The target was mercuric reductase from Actinomycetes, possibly a single domain of it: MSTTVKVNGMTCNHCVAHVTEELMELPGVDAVDVTLDPKGTSEVRVTTSAEVSDEALRGAVDEAGNYSVVEIVRS

The starting binder was a nanobody: QVQLVETGGGLVQPGGSLRLSCTASGFTIYDNFMYWVRQAPGKGLEWLSGISKYSGKTSYARSVKGRFTISRDNAKNTLYLQMNSLQPDDTAVYFCVKDSRHKGGHEYSDYWGQGTQVTVSS

Co-folded model of the target and the binder:
Amino acid sequence: MSTTVKVNGMTCNHCVAHVTEELMELPGVDAVDVTLDPKGTSEVRVTTSAEVSDEALRGAVDEAGNYSVVEIVRS
Amino acid sequence: QVQLVETGGGLVQPGGSLRLSCTASGFTIYDNFMYWVRQAPGKGLEWLSGISKYSGKTSYARSVKGRFTISRDNAKNTLYLQMNSLQPDDTAVYFCVKDSRHKGGHEYSDYWGQGTQVTVSS
Repeated sequence: MSTTVKVNGMTCNHCVAHVTEELMELPGVDAVDVTLDPKGTSEVRVTTSAEVSDEALRGAVDEAGNYSVVEIVRS
Repeated sequence: QVQLVETGGGLVQPGGSLRLSCTASGFTIYDNFMYWVRQAPGKGLEWLSGISKYSGKTSYARSVKGRFTISRDNAKNTLYLQMNSLQPDDTAVYFCVKDSRHKGGHEYSDYWGQGTQVTVSS
């Protein structure tokens, strides 16, 4: 399963590291791949082996820092 | 007291392979998120790959997924980046980085090695 979390406020590689780390700690998350857009909306693609709720995804991003989840797109 | 030392860079022909090593001291890589970035001449920093603490789950930039493999040897406190199918545009200084866990910080607050040069040229 693949879910894209669209995030504002990620400005550098430290942001990538923290968001990636928090998402990888969620149960059911196997991989996290980031396309960083430091001036706009970054895309965080989460590969899962089990369902991960929108609330869990938002919580992980919130734990990583002062970022805004602007959309969650399931595929 | 946190130190990261990269080795394994060098000159390689297109299509070749290199394995970079990053030996850490002052902390345990198992307990920390570790990542690789590179800087090509005249370019900004490019995030390449990361490995999570404990479980060792991996992340890759799309540009290197399938060609590069991050791994670690916790007994040697060493992080690796296996780079295959190297092309001239992979030429850069490669840095090993330890996440500082500062919420909302900037990458200059993380801990960096000195970098190792990789040159891909025929």

The site comprised a target helix, from Asn13 to Glu25, and the strand from Asp30 to Thr35. CDR1 and CDR3 met the helix, while CDR2 and the framework also reached the strand. Numbering is sequential along each chain, and residues below are the binder's unless assigned to the target. All structures and outcomes were computed, and none was measured.

The first candidate, p.Phe33Lys with p.Thr58Trp, came out far behind the start in the prediction. Phe33 in CDR1 had covered target Ala17, Thr20 and Glu21, whereas Thr58 made only glancing contact. Lysine may have suited that partly nonpolar patch poorly, but no reliable pose emerged.

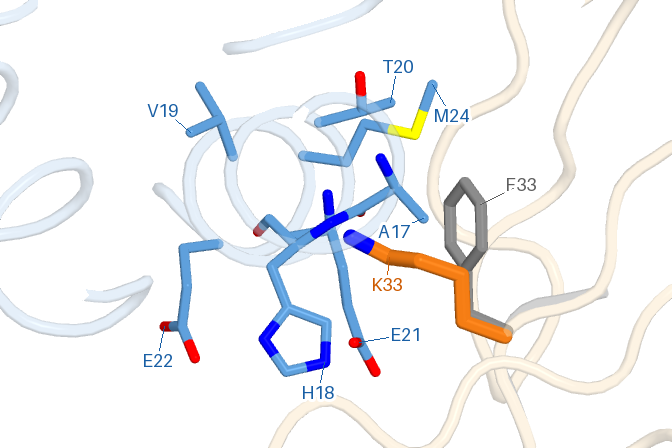
The p.Phe33Lys replacement is overlaid on the earlier pose near target Ala17, Thr20 and Glu21 (old side chain gray, new orange, target blue). Only one of the repeated predictions is pictured each time, with dashes for its possible hydrogen bonds; the text follows the consensus of the predictions, so the two can differ.

Combining p.Phe33Met and p.Glu107Tyr was predicted to impair binding severely. It removed both the Phe33 ring and a CDR3 carboxylate hydrogen-bonded to target Asn13. The binder could not be placed confidently, and the effects were inseparable.

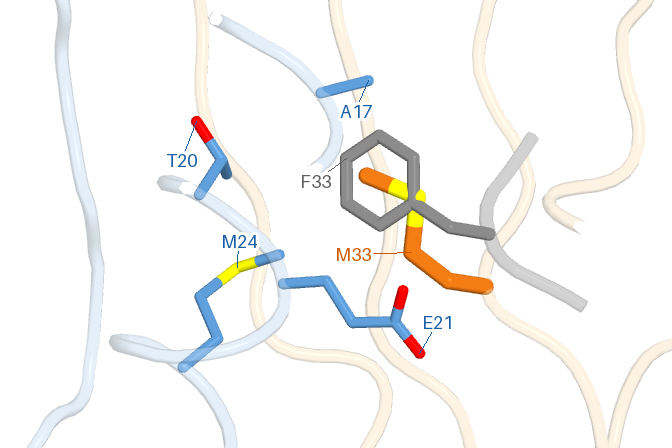
The p.Phe33Met replacement near target Ala17, Thr20 and Glu21.

With p.Asp99Leu and p.Arg101Tyr, the modelled interaction became much stronger, and this became the working design. In CDR3, Asp99 had hydrogen-bonded to target His14 and His18 but lay near the like-charged target Glu21. Leucine instead packed against target His14, Ala17 and His18, while Tyr101 traded a salt bridge for packing against target His18 and Glu21. Reduced repulsion and better coverage of the helix probably outweighed the lost polar bonds.

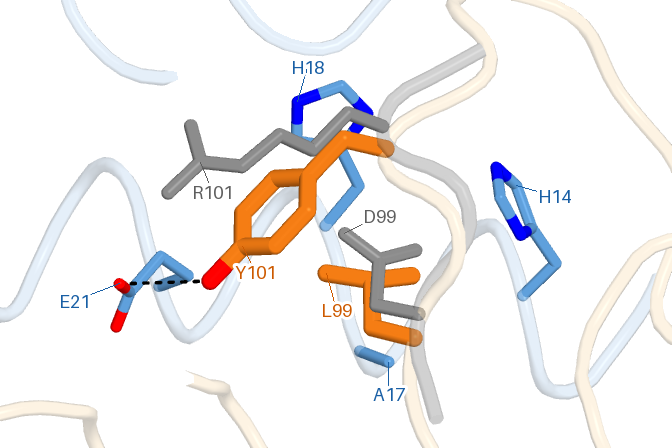
Replacements p.Asp99Leu and p.Arg101Tyr near target His14, Ala17, His18 and Glu21.

Next, p.Phe33Trp with p.Ser52Lys fell far behind the working design in the prediction. Ser52 in CDR2 had touched target Met24, beside the patch under Phe33. Enlarging both residues may have crowded the helix, although no dependable pose was available to confirm this.

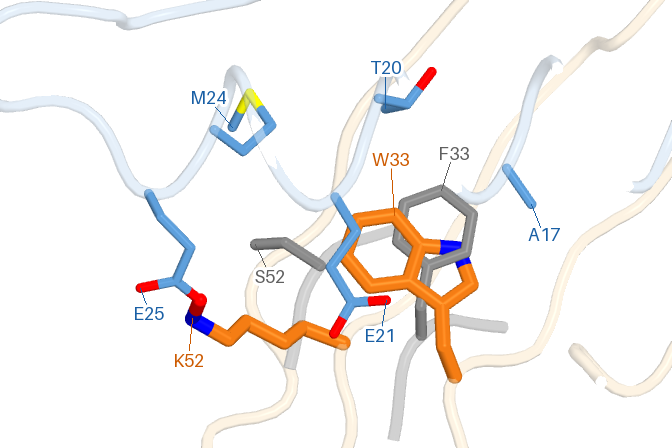
Replacements p.Phe33Trp and p.Ser52Lys near target Thr20, Glu21 and Met24.

Introducing p.Gly105Leu and p.Glu107Ile weakened the modelled interaction. Neither new side chain found a steady partner, and the contacts of Glu107 with target Cys12 and Asn13 disappeared, although Tyr108 gained contact with target His14 and His18. Hydrophobic groups left without a target surface to cover may have been a liability.

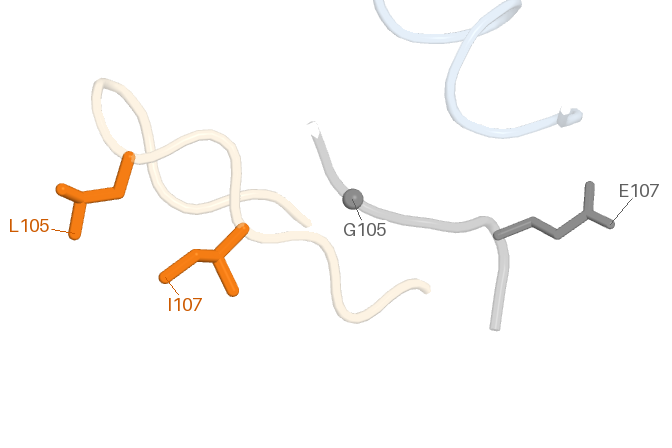
Replacements p.Gly105Leu and p.Glu107Ile, with the old binder overlaid on the new pose.

The candidate carrying p.Phe33Asn and p.Glu107Asp was much less likely to bind, by the model. Its placement was uncertain. A small amide replaced the ring over target Ala17, and the acid facing target Asn13 was shortened, so this pair alone could not identify the cause.

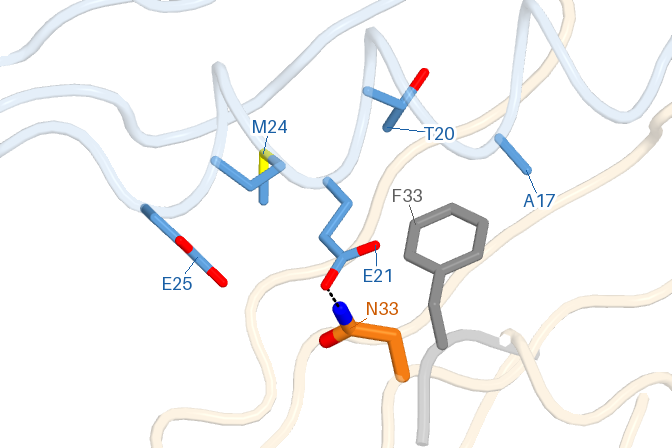
The p.Phe33Asn replacement near target Ala17, Thr20 and Glu21.

Together, p.Phe33Tyr and p.Lys53Arg were predicted to improve binding, and both were kept. Tyr33 preserved the ring's packing against target Ala17 and Glu21, reached target Met24 and hydrogen-bonded to target Thr20. Where Lys53 had simply rested against target Glu21, arginine formed salt bridges with target Glu21 and Glu25. Its broad, positively charged tip plausibly suited this acidic stretch.

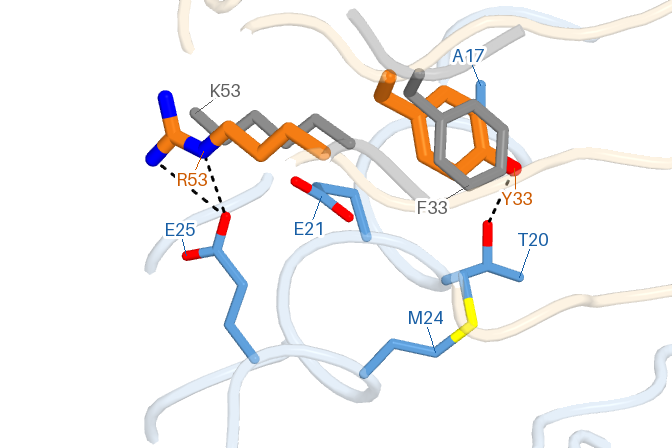
Replacements p.Phe33Tyr and p.Lys53Arg near target Thr20, Glu21, Met24 and Glu25.

After p.Tyr33Leu and p.Asp110Asn, the modelled interaction was far weaker, with no trustworthy pose. Leucine lacked the ring and the hydroxyl that had engaged target Thr20, while asparagine neutralized a CDR3 acid hydrogen-bonded to target His14. Either loss could have mattered.

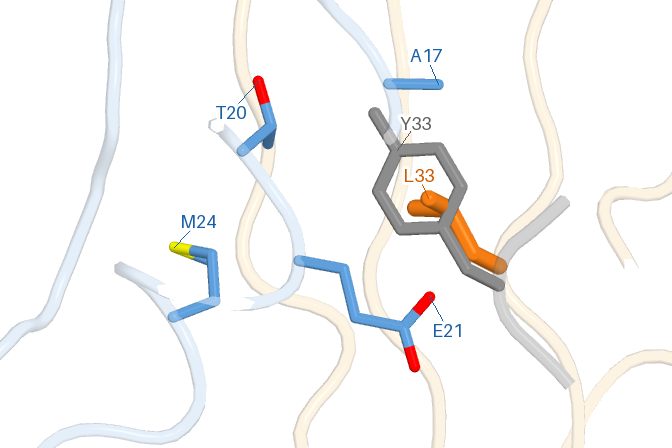
The p.Tyr33Leu replacement near target Ala17, Thr20 and Met24.

Pairing p.Tyr33Phe with p.His102Asp put the candidate behind in the prediction. Phe33 gave up the hydrogen bond to target Thr20 and the contact with target Met24. Residue 102 kept its backbone bond to target His14, suggesting that the missing hydroxyl contributed, though the added charge might have too.

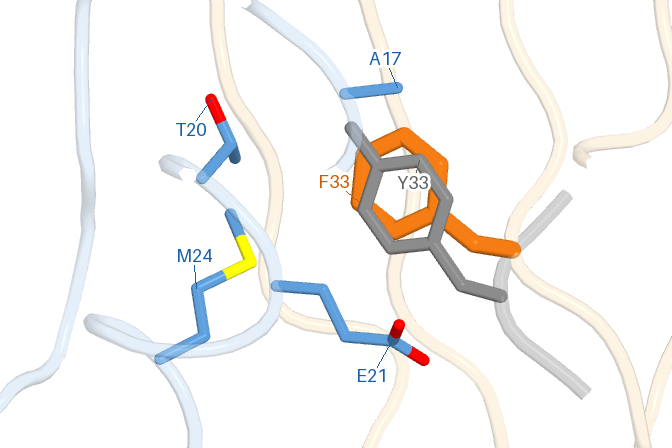
The p.Tyr33Phe replacement near target Thr20 and Met24.

Predicted binding was greatly impaired by p.Arg53Tyr with p.Lys103Asp. Tyr53 still touched target Glu21 and Glu25 but could not form salt bridges. Asp103 lost the lysine's contacts with target Asp62, Glu63 and Gly65. Both replacements removed positive charge near target acids, a likely reason for the decline.

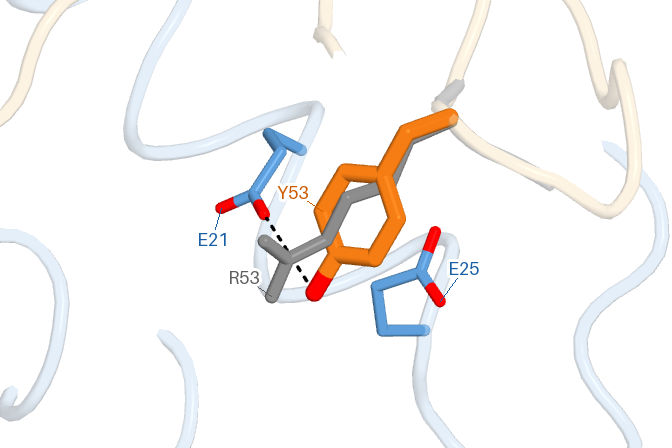
The p.Arg53Tyr replacement near target Glu21 and Glu25.

With p.Tyr33Phe and p.Lys103Tyr, the nanobody was less likely to bind, by the model. The hydrogen bond to target Thr20 vanished again, and Tyr103 retained only target Gly65 as a partner. As in the previous reversion, framework Trp47 lost contact with target Thr20 and Val34, hinting that Tyr33 helped seat its neighbors.

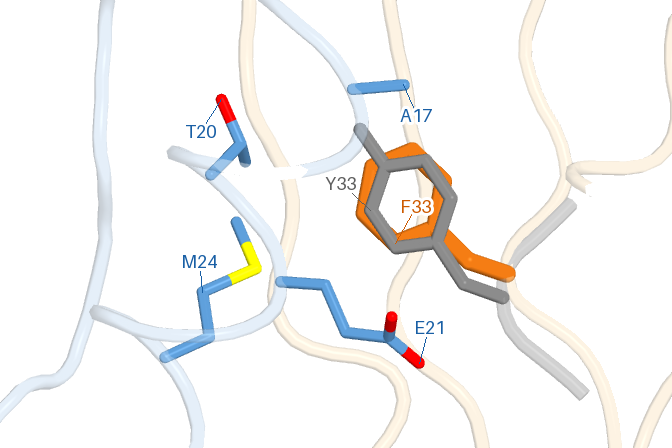
The p.Tyr33Phe replacement near target Ala17, Thr20 and Glu21.

The combination of p.Tyr35Asn and p.Asp110Lys came out far behind in the prediction and could not be positioned reliably. It removed a ring lying against target Ala17 and reversed the charge beside target His14, potentially disturbing adjacent turns' contacts with the binder.

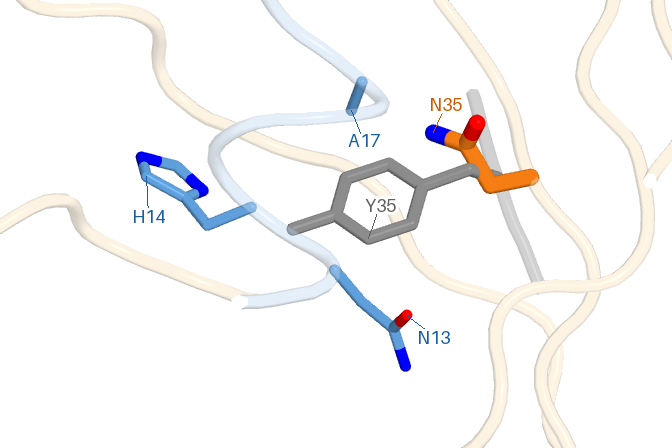
The p.Tyr35Asn replacement near target Asn13, His14 and Ala17.

For p.Tyr35Trp with p.Glu107Ser, the modelled interaction weakened sharply. Tryptophan may have been too bulky against target Ala17, and serine was shorter than the glutamate that had reached target Asn13. Without a credible pose, the cause remained open.

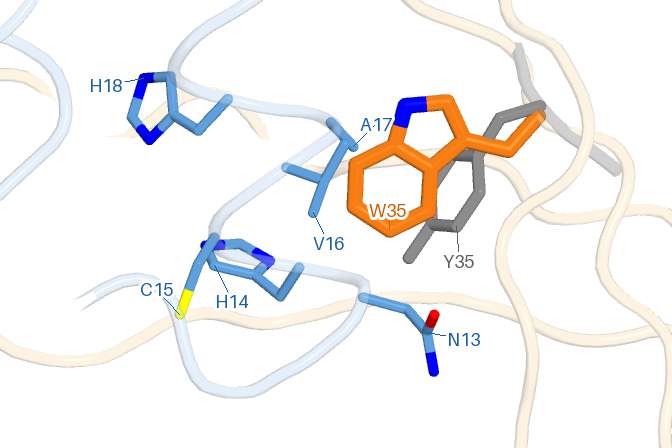
The p.Tyr35Trp replacement overlaid on the earlier pose near target Asn13, His14 and Ala17.

The candidate with p.Glu107Asp and p.Ser109His came out ahead in the prediction and became the working design. Neither new residue touched the target steadily, and the hydrogen bonds from position 107 to target Asn13 were lost. Elsewhere, Thr58 gained a backbone bond with target Val32, Leu99 reached target Glu21 and Tyr101 reached target His14, while Arg53 lost its bridge to target Glu21. Local contacts did not explain the gain, which may have been indirect.

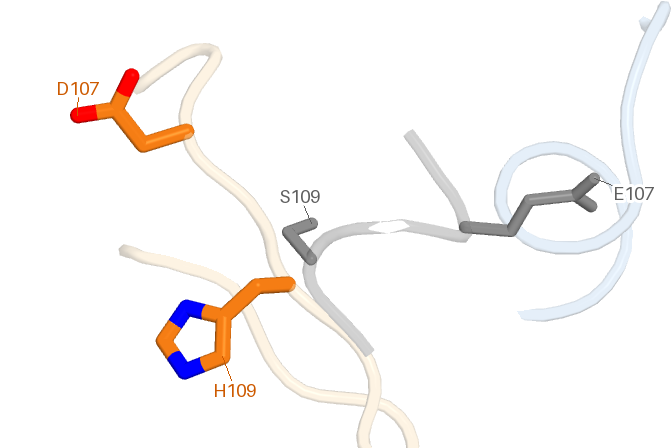
Replacements p.Glu107Asp and p.Ser109His, with the old binder overlaid on the new pose.

Adding p.Tyr35Thr and p.Lys57Tyr was predicted to impair binding greatly. Thr35 no longer reached target Ala17. In CDR2, Tyr57 hydrogen-bonded to the target backbone at Asp30, replacing the lysine's bonds at target Met24 and Val29. The pose shifted and Tyr33 lost its bond to target Thr20, suggesting a wider disruption.

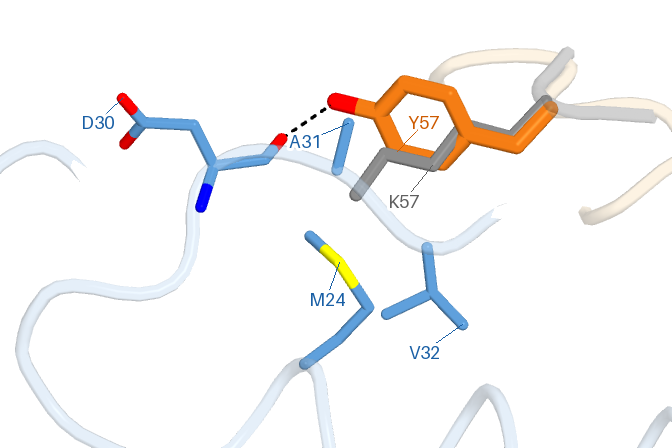
The p.Lys57Tyr replacement near target Met24 and Asp30, with the old binder overlaid on the new pose.

Replacements p.Tyr33Ile and p.Lys103Asn made binding far less likely, by the model. Ile33 touched only target Glu21, and Ser59 and Tyr60 lost hydrogen bonds to the target strand. Because Lys103 by then only grazed target Glu63, losing the ring was the likelier cause.

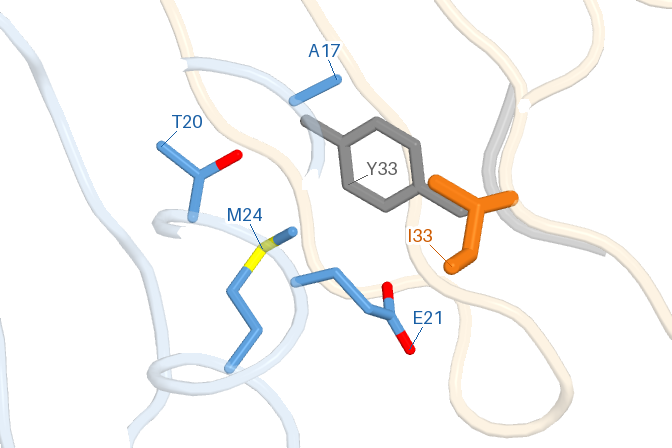
The p.Tyr33Ile replacement near target Ala17, Thr20, Glu21 and Met24.

With p.Ser52Ile and p.Tyr101Asn, the modelled interaction became much weaker. Ile52 added contact with target Glu21, but Asn101 only brushed target His18, where tyrosine had spanned target His14, His18 and Glu21 with packing and hydrogen bonds. The smaller amide apparently could not cover that surface.

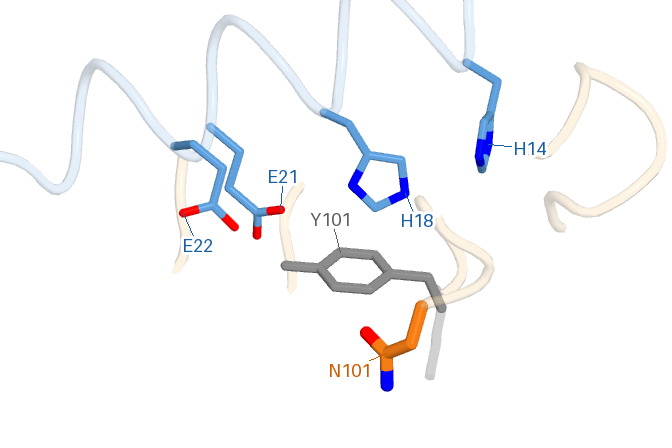
The p.Tyr101Asn replacement near target His14, His18 and Glu21.

The pair p.Lys57Asp and p.Tyr108Ile trailed far behind in the prediction. Asp57 still touched target Met24 but lost the bonds to the target backbone, consistent with a carboxylate's inability to donate hydrogen bonds to carbonyls. Ile108 lost the tyrosine's contact with target His14.

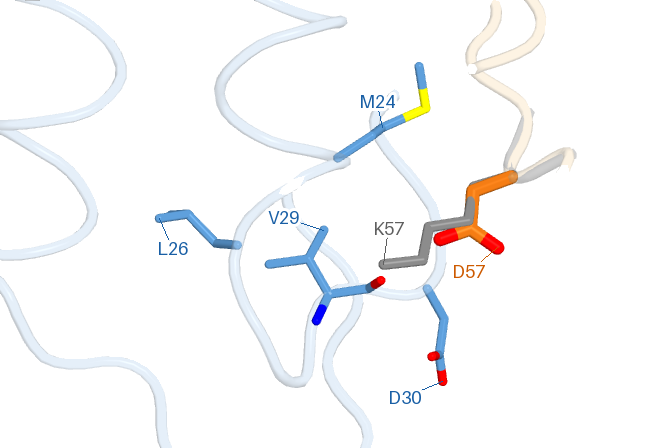
The p.Lys57Asp replacement near target Met24, Val29 and Asp30.

Exchanging side chains through p.Leu99Tyr and p.Tyr101Leu severely impaired predicted binding. Tyr99 lay against target Ala17, His18 and Glu21, but Leu101 made no lasting contact, so neither covered target His14. The ring's position seemed to matter more than the loop's composition.

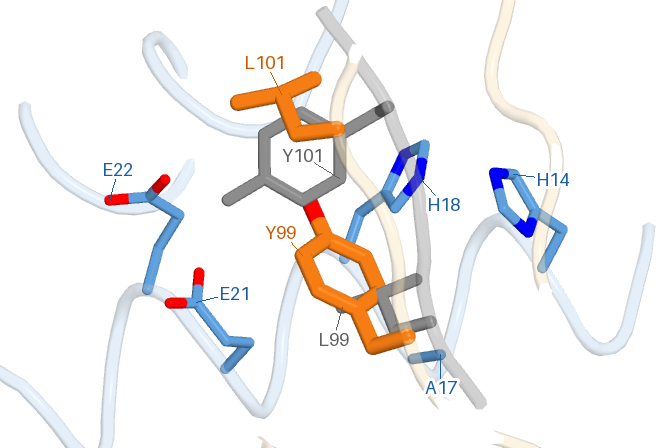
Replacements p.Leu99Tyr and p.Tyr101Leu near target His14, Ala17, His18 and Glu21.

The best design carried p.Phe33Tyr, p.Lys53Arg, p.Asp99Leu, p.Arg101Tyr, p.Glu107Asp and p.Ser109His. It came out far ahead of the start in the prediction, with a confidently modelled interface.

Its sequence was: QVQLVETGGGLVQPGGSLRLSCTASGFTIYDNYMYWVRQAPGKGLEWLSGISRYSGKTSYARSVKGRFTISRDNAKNTLYLQMNSLQPDDTAVYFCVKLSYHKGGHDYHDYWGQGTQVTVSS

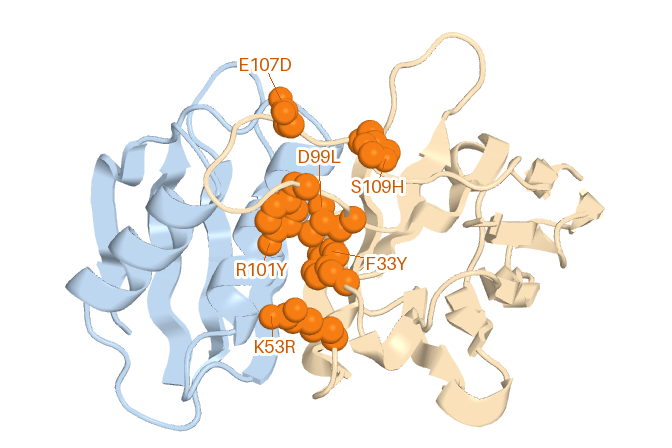
The final complex, with the target pale blue, the binder pale orange and side chains differing from the start as orange spheres.

Overall, the predictions favored covering the target helix with Tyr33, Tyr35, Leu99 and Tyr101, which combined nonpolar packing with tyrosine hydrogen bonds to target His18, Thr20 and Glu21. Around this core, they favored a small residue at 52, arginine at 53 facing target Glu25, lysine at 57 donating to the target backbone, and Tyr108 and Asp110 beside target His14. Framework Trp47 and backbone bonds from residues 58, 60 and 62 to the target strand also supported the interface, whereas position 107 needed no direct contact.

The predictions disfavored anything tested at 33 other than tyrosine or, second best, phenylalanine. They also went against resizing Tyr35, removing the ring at 101, losing positive charge at 53 or 57, and adding hydrophobic residues with nothing to cover. Because every candidate carried paired replacements, these single-position preferences remained inferences.